# Mutating a nanobody against an extradiol dioxygenase domain

Our target is an extradiol ring-cleavage dioxygenase class III enzyme subunit B domain-containing protein from Alphaproteobacteria.

Here is the target sequence: MHIGAGRVLAPLRDEGVVIVTSGMSFHNMRGYGDARFTEPSEHFDHWLSESVALEPAARDERLRAWESAPGARQSHPREEHLIPLFIAAGAADGPGEQIYRETVMKTVISGFAFA

And here is the starting nanobody, numbered sequentially along its chain: QVQLQESGGGLVQAGGSLRLSCAASGTDIRIDDLGWYRQAPGKERELVAGIISGSRPLYADSVKGRFTISRDNAKNTVYLQMNSLKPEDTAVYYCAVEVRDKYNPREKELYWGQGTQVTVSS

The predicted pose of the binder on its target:
Amino acid sequence: MHIGAGRVLAPLRDEGVVIVTSGMSFHNMRGYGDARFTEPSEHFDHWLSESVALEPAARDERLRAWESAPGARQSHPREEHLIPLFIAAGAADGPGEQIYRETVMKTVISGFAFA
Amino acid sequence: QVQLQESGGGLVQAGGSLRLSCAASGTDIRIDDLGWYRQAPGKERELVAGIISGSRPLYADSVKGRFTISRDNAKNTVYLQMNSLKPEDTAVYYCAVEVRDKYNPREKELYWGQGTQVTVSS
């Protein structure tokens, strides 16, 4: 029986558990393997990496405006693959960190974790 | 230095099946990312199935449940099983693989096959 997500997550963070999101900086099936998406993917990755490192209140405000970020819709035509990142960022007390970054099929893809 | 040999395309009636193969050859190949793309007349090339960063396979919405991508690492071969084919699947299909440089594994190079025609008649 699972208790509320917030109650389960809070004790794990207090024990040094890191929240790793399944959300990634790029998820566009039309962009993989297409050099036209390289620069947009780099721009959005940079913006997102800066955004997750902000203090929680500032981070929440910036992430709400993600759609206007450079390369945003080229990297995420729909927001559904960003939702796990938004949930993790909203639940975390500490800054986010890029835990990997790699070029995959000519696009930059990175993942994040929160303390 | 890496060459891709595609096979398995052809003409098939709607509802039928085809299995595409893509054999990679070359010295000391380390395939990292791979995918099958297609390009229909008048349309841009699109990824229909991929295995990216060792993750679970990814599929375009239009082929989910009908197409299956797989690989045989011992043979450096990538497959696309295409079931319940529709006329809308008619396209040239391309295999693409990313191979890591043996001496600088942070470097990757993307290779493309020459394409194989798949035609689905009604």

Every structure and outcome that follows comes from computation, with nothing measured at the bench.

## 1. D33L and I52V

We begin with D33L in CDR1 and I52V in CDR2, and the mutant ranks worse than the start. Originally, both binder residues rest against target V104, and I52 also reaches target Y32. The mutant cannot be placed reliably, so we have no new contacts to inspect and cannot separate the two mutations. The start remains our working design.

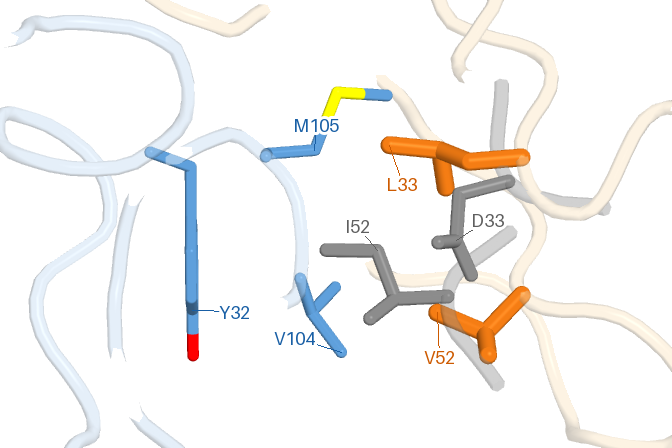
I52V and D33L are laid onto the earlier pose near target Y32, V104 and M105, with old side chains gray, new ones orange and target residues blue. Only one of the repeated predictions is pictured each time, with dashes for its possible hydrogen bonds; the description keeps to bonds found in a majority of the models.

## 2. I52W and L110W

Combining I52W with L110W in CDR3 is strongly disfavored by the calculation. Binder I52 lies against target Y32 and V104, and L110 against target M105 and K106. With tryptophans there, the binding geometry becomes uncertain. The rings may be too bulky, though either could be responsible.

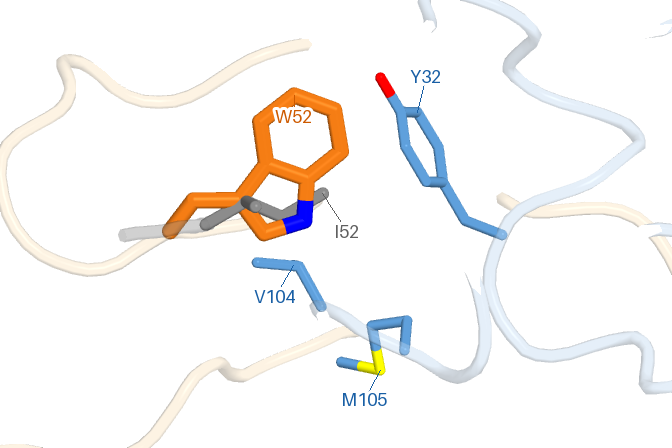
I52W is overlaid on the earlier pose beside target Y32, V104 and M105.

## 3. I52P and K108P

Next come I52P and, in CDR3, K108P, and the pair ranks worse. Binder K108 normally forms a salt bridge with target E102 and a hydrogen bond to the backbone of target T103. Proline has no charge and constrains the backbone, so it could disturb either loop. No dependable pose emerges, and we keep neither mutation.

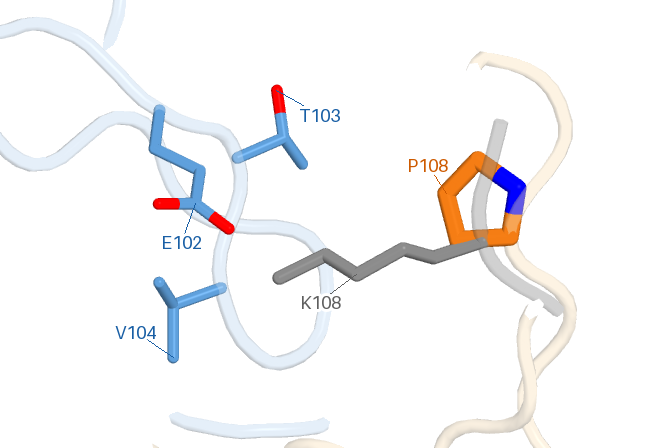
K108P is overlaid on the earlier pose near target E102, T103 and V104.

## 4. R30S

R30S, in CDR1, is favored by the calculation. Neither side chain holds a lasting contact with the target, so the effect is presumably indirect. Binder framework residues Y37 and L47 now meet target M105, and L47 gains a backbone hydrogen bond with target M29. Binder D32 also no longer sits near the similarly negative target E102. This mutant becomes the working design.

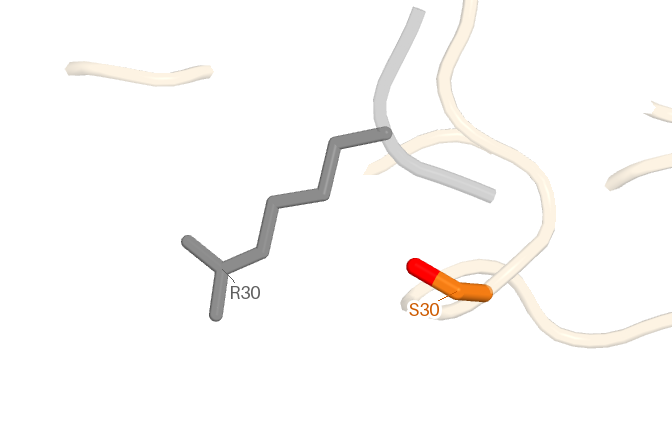
R30S is shown with the old binder laid onto the new pose and no target residue near enough to draw.

## 5. L110Y

L110Y ranks far worse than the working design. The binder's leucine now lies against target G33, and with tyrosine the complex has no trustworthy arrangement. Together with the earlier tryptophan mutant, this suggests little room for an aromatic ring here.

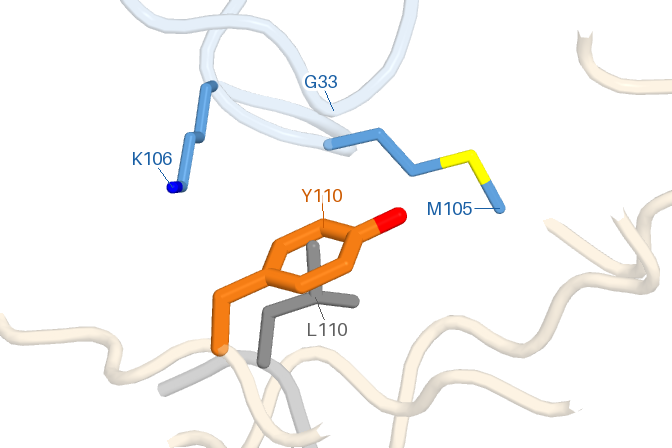
L110Y appears with target G33, M105 and K106.

## 6. R56S and L58Y

The CDR2 pair R56S and L58Y is computed to be very unfavorable. Binder R56 leans on target M24, while L58 covers target M29 and Y32. Serine may be too short for the first job, or tyrosine too large for the second, but the mutant's placement is too uncertain to tell.

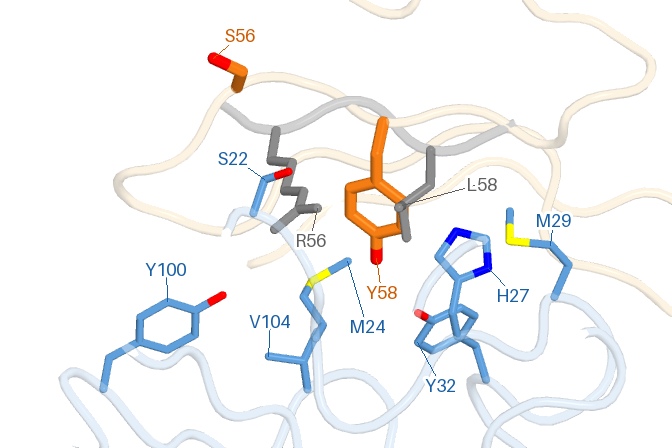
L58Y and R56S are shown among target residues including M24, H27, M29 and Y32.

## 7. L58M

L58M on its own ranks worse. The binder's methionine keeps the contact with target Y32 but lets go of target M29. Both side chains are hydrophobic, so the likely issue is shape, with branched leucine fitting this patch better. We stay with L58.

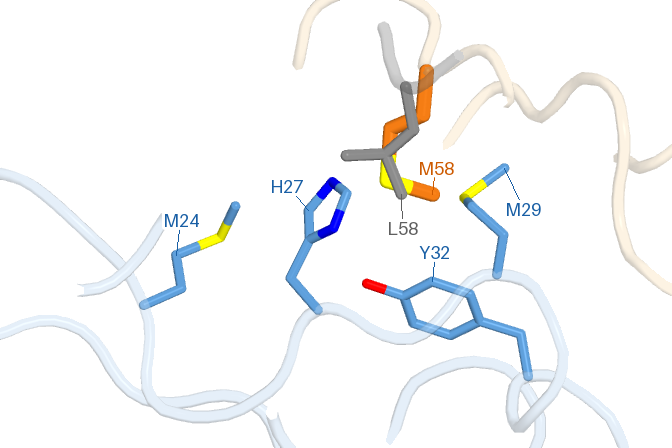
L58M is shown with target M24, H27, M29 and Y32.

## 8. S53L and R56M

The calculation favors S53L with R56M, both in CDR2. Binder S53 gives up a hydrogen bond to target E102, and the leucine instead nestles against target Y100, E102 and V104. M56 keeps the arginine's contact with target M24, without the charge.

Broader nonpolar contact plausibly outweighs the losses, which include the links from binder L47's backbone and A60 to target M29. We cannot divide the credit, and both mutations enter the working design.

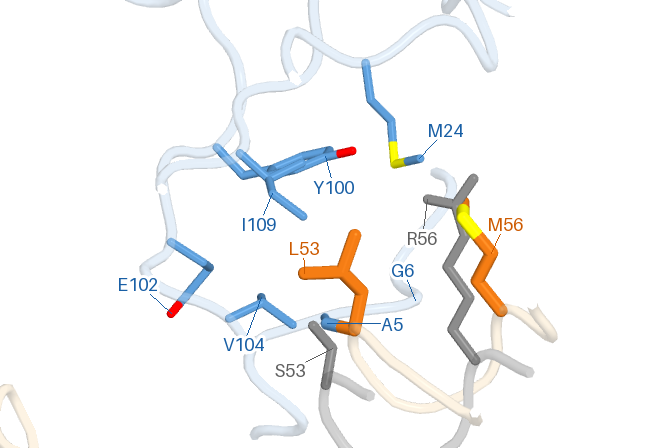
S53L and R56M are shown with target residues including M24, Y100, E102, V104 and I109.

## 9. L53N and K108N

With L53N and K108N, the mutant ranks much worse and its pose is unresolved. Asparagine is a poor stand-in for binder L53's nonpolar surface against target Y100 and V104, and it cannot reproduce K108's salt bridge to target E102. Either loss could matter.

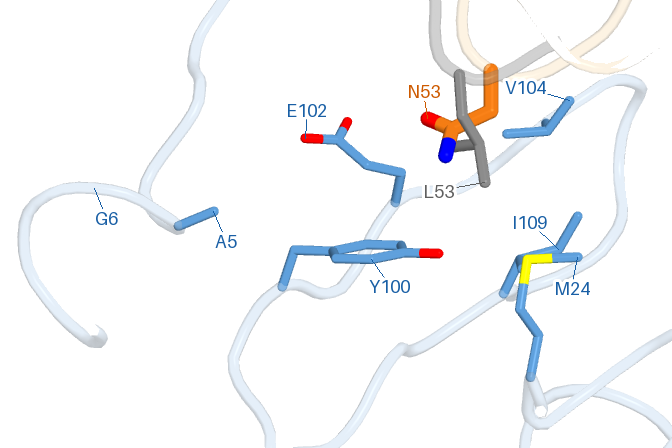
L53N is shown with target residues including Y100, E102, V104 and I109.

## 10. E98M

E98M, in CDR3, is heavily disfavored. Binder E98 touches target V104 and M105 and hydrogen-bonds to the M105 backbone. Methionine might seem to suit those hydrophobic neighbors, yet the prediction settles on no reliable complex. I would infer that the target's backbone needs a polar partner here.

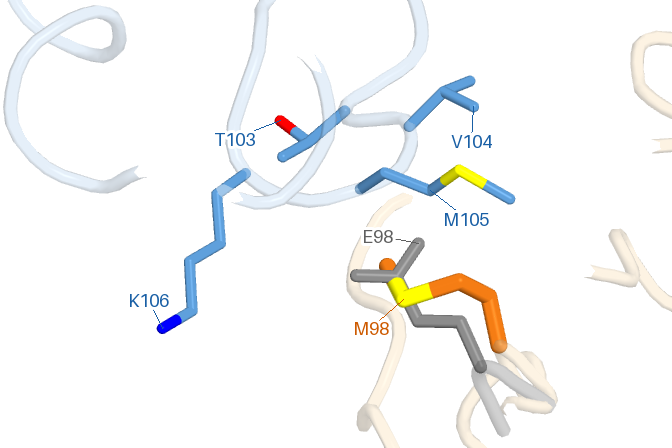
E98M appears beside target T103, V104, M105 and K106.

## 11. E98Q

E98Q is computed to be unfavorable, though less so than methionine. The binder's glutamine hydrogen-bonds to the backbone of target T103 and M105 and still touches V104. However, it no longer lies snugly against M105, and binder L58 loses a contact with target H27. Hydrogen bonding alone seems insufficient, and the negative charge may matter too.

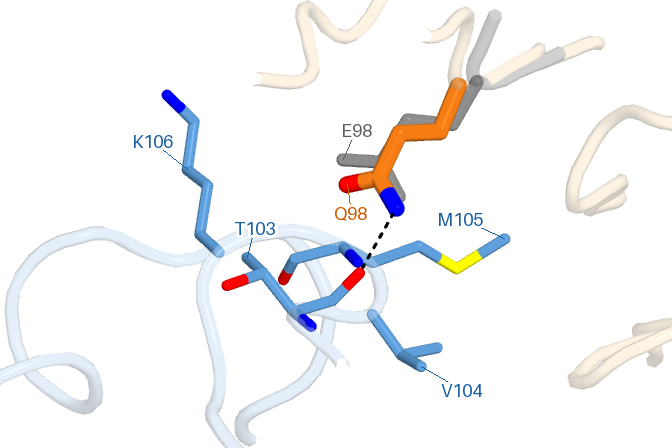
E98Q appears beside target T103, V104, M105 and K106.

## 12. L34V

L34V, in CDR1, leaves the ranking essentially unchanged. Either side chain only grazes target M105. Elsewhere, binder L47 and A60 regain their links to target M29 and L110 meets target G33, while K108 loses its salt bridge to target E102 and its close fit against T103. These shifts may offset each other, and we retain leucine.

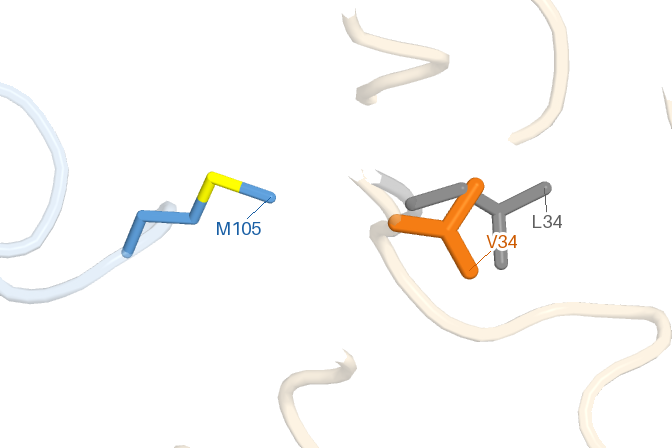
L34V is shown near target M105.

## 13. L34F and G54N

L34F with G54N in CDR2 ranks about the same as the working design. Binder F34 still just brushes target M105, and position 54 has no persistent contact either way. Binder D33 picks up target M105, and I52 picks up target Y32. Binder D61 loses its salt bridge to target R78, while E44 is relieved of its proximity to the negative target D34. With no net gain, neither mutation is kept.

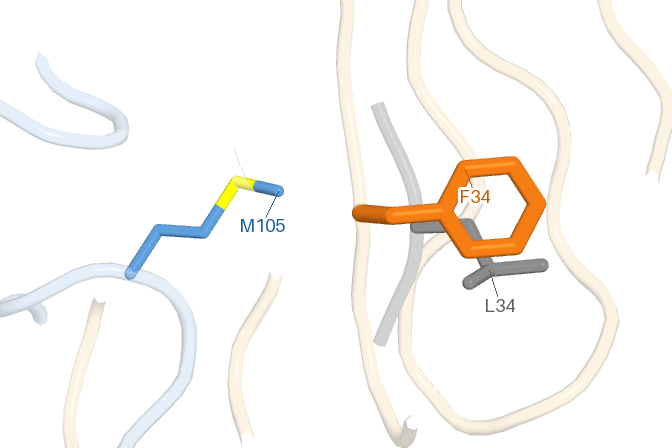
L34F is shown near target M105.

## 14. E98D and E109T

E98D and E109T, both in CDR3, are computed to be favorable. Binder D98 keeps the backbone hydrogen bond and close contact with target M105, although it no longer reaches V104. Position 109 makes no consistent contact before or after.

A shorter carboxylate may hold that bond with less flexibility, and a preference for an acid would fit the methionine and glutamine results. Still, an indirect contribution from T109 is possible. Both mutations join the working design.

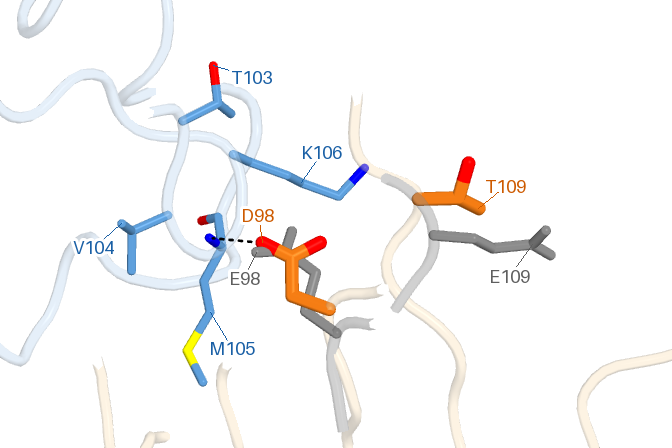
E98D and E109T are shown with target T103, V104, M105 and K106.

## 15. L53A and R100G

L53A with R100G in CDR3 ranks far worse. Alanine trims away most of the binder side chain that meets target Y100, E102 and V104. Glycine removes binder R100's salt bridge to target E102 and may loosen the loop. The mutant has no credible pose, and we cannot say which loss dominates.

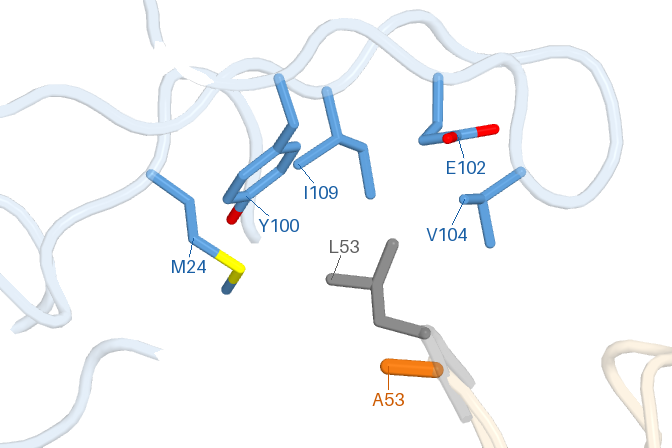
L53A is overlaid on the earlier pose near target M24, Y100, E102, V104 and I109.

## 16. K108Q

The calculation strongly disfavors K108Q. The binder's lysine pairs with target E102, lies along T103 and hydrogen-bonds to its backbone, whereas glutamine maintains no contact at all. The nanobody shifts, and its Y37 loses target M105. Here the lysine is changed alone, and the result suggests that a long, positive side chain helps anchor the pose, consistent with the proline and asparagine mutants.

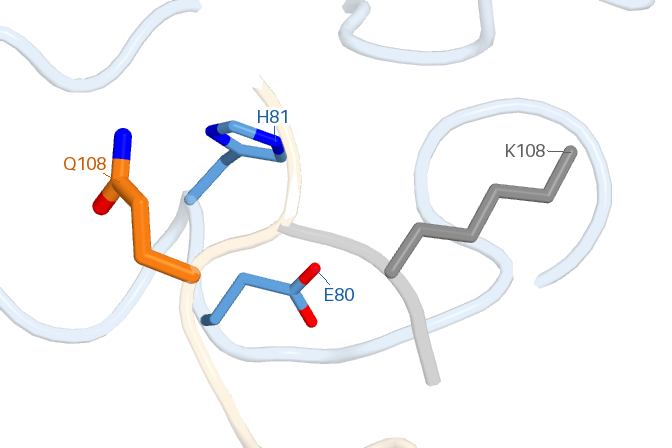
K108Q is shown with target E80 and H81, with the old binder laid onto the new pose.

## 17. L34V

L34V, now made alongside D98 and T109, is again computed to be neutral. Valine, like leucine, sits at the very edge of contact with target M105, which probably explains the indifference. The working design keeps L34.

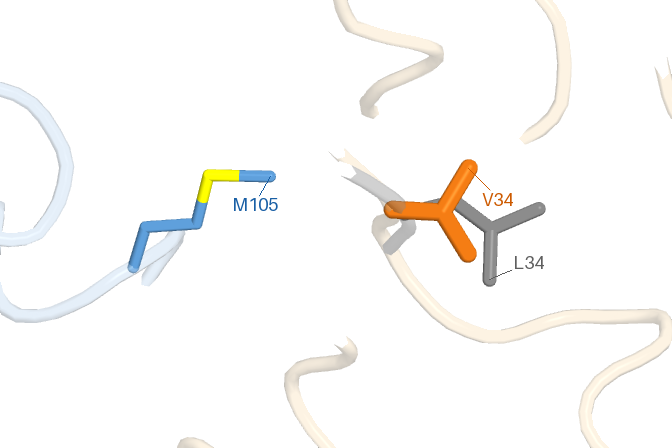
L34V is shown beside target M105.

## 18. D33W and L34Y

The CDR1 pair D33W and L34Y ranks far worse. Binder W33 keeps the aspartate's contact with target V104, reaches M105 and hydrogen-bonds to the T103 backbone, while Y34 only skims M105. But binder L53 loses target V104, and binder D32 comes near the negative target E102 again.

The tryptophan may gain its contacts at its neighbors' expense. Position 34 tolerates valine and phenylalanine, which casts suspicion on W33, though tyrosine is not tested alone. We keep neither.

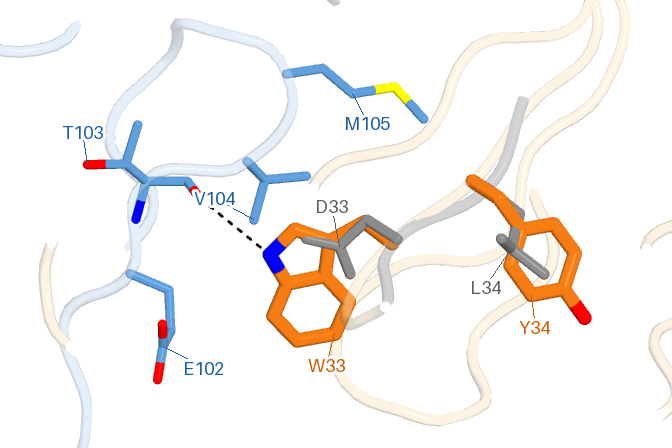
D33W and L34Y are shown with target E102, T103, V104 and M105.

## What the predictions favor

The best design overall is mutant 14, carrying R30S, S53L, R56M, E98D and E109T. It ranks far better than the start, and its interface is predicted with confidence.

Here is its sequence: QVQLQESGGGLVQAGGSLRLSCAASGTDISIDDLGWYRQAPGKERELVAGIILGSMPLYADSVKGRFTISRDNAKNTVYLQMNSLKPEDTAVYYCAVDVRDKYNPREKTLYWGQGTQVTVSS

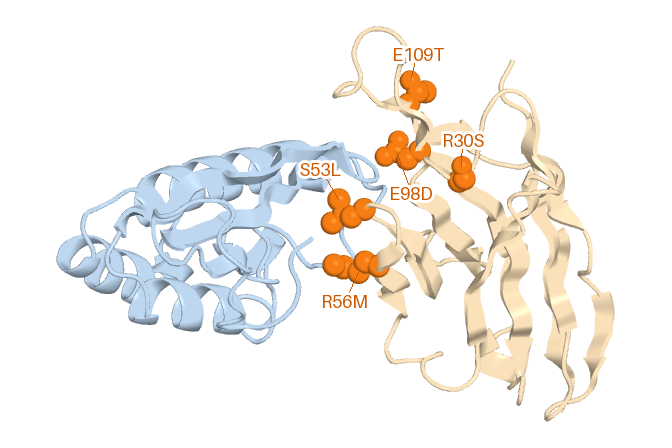
The final complex has the target in pale blue, the binder in pale orange and the side chains that differ from the start as orange spheres.

So what does this target want? Along its stretch from Y100 to M105, the predictions favor charged and polar partners. Binder K108 and R100 pair with target E102, with the clearest evidence for K108. Binder position 98 prefers an acid that hydrogen-bonds to the target's M105 backbone, and the best design uses aspartate.

Around these, the calculation favors moderately sized hydrophobic side chains: binder L53 against target Y100 and V104, I52 against V104, M56 against M24, L58 against M29 and Y32, and L110 against K106. Support for positions 52, 53 and 56 comes only from paired mutations. The framework contributes too, with Y37 and L47 meeting target Y32, and E44 and D61 forming salt bridges to target R36 and R78. Serine is preferred to arginine at binder position 30, apparently indirectly, while position 34 is fairly tolerant.

For predicted binding, avoid removing the charge at binder position 98 or 108, replacing L58, or putting an aromatic ring at 110. Be wary, too, of shrinking L53 or placing tryptophan at 33 or 52, since a larger side chain can add contacts and still leave the design ranking worse.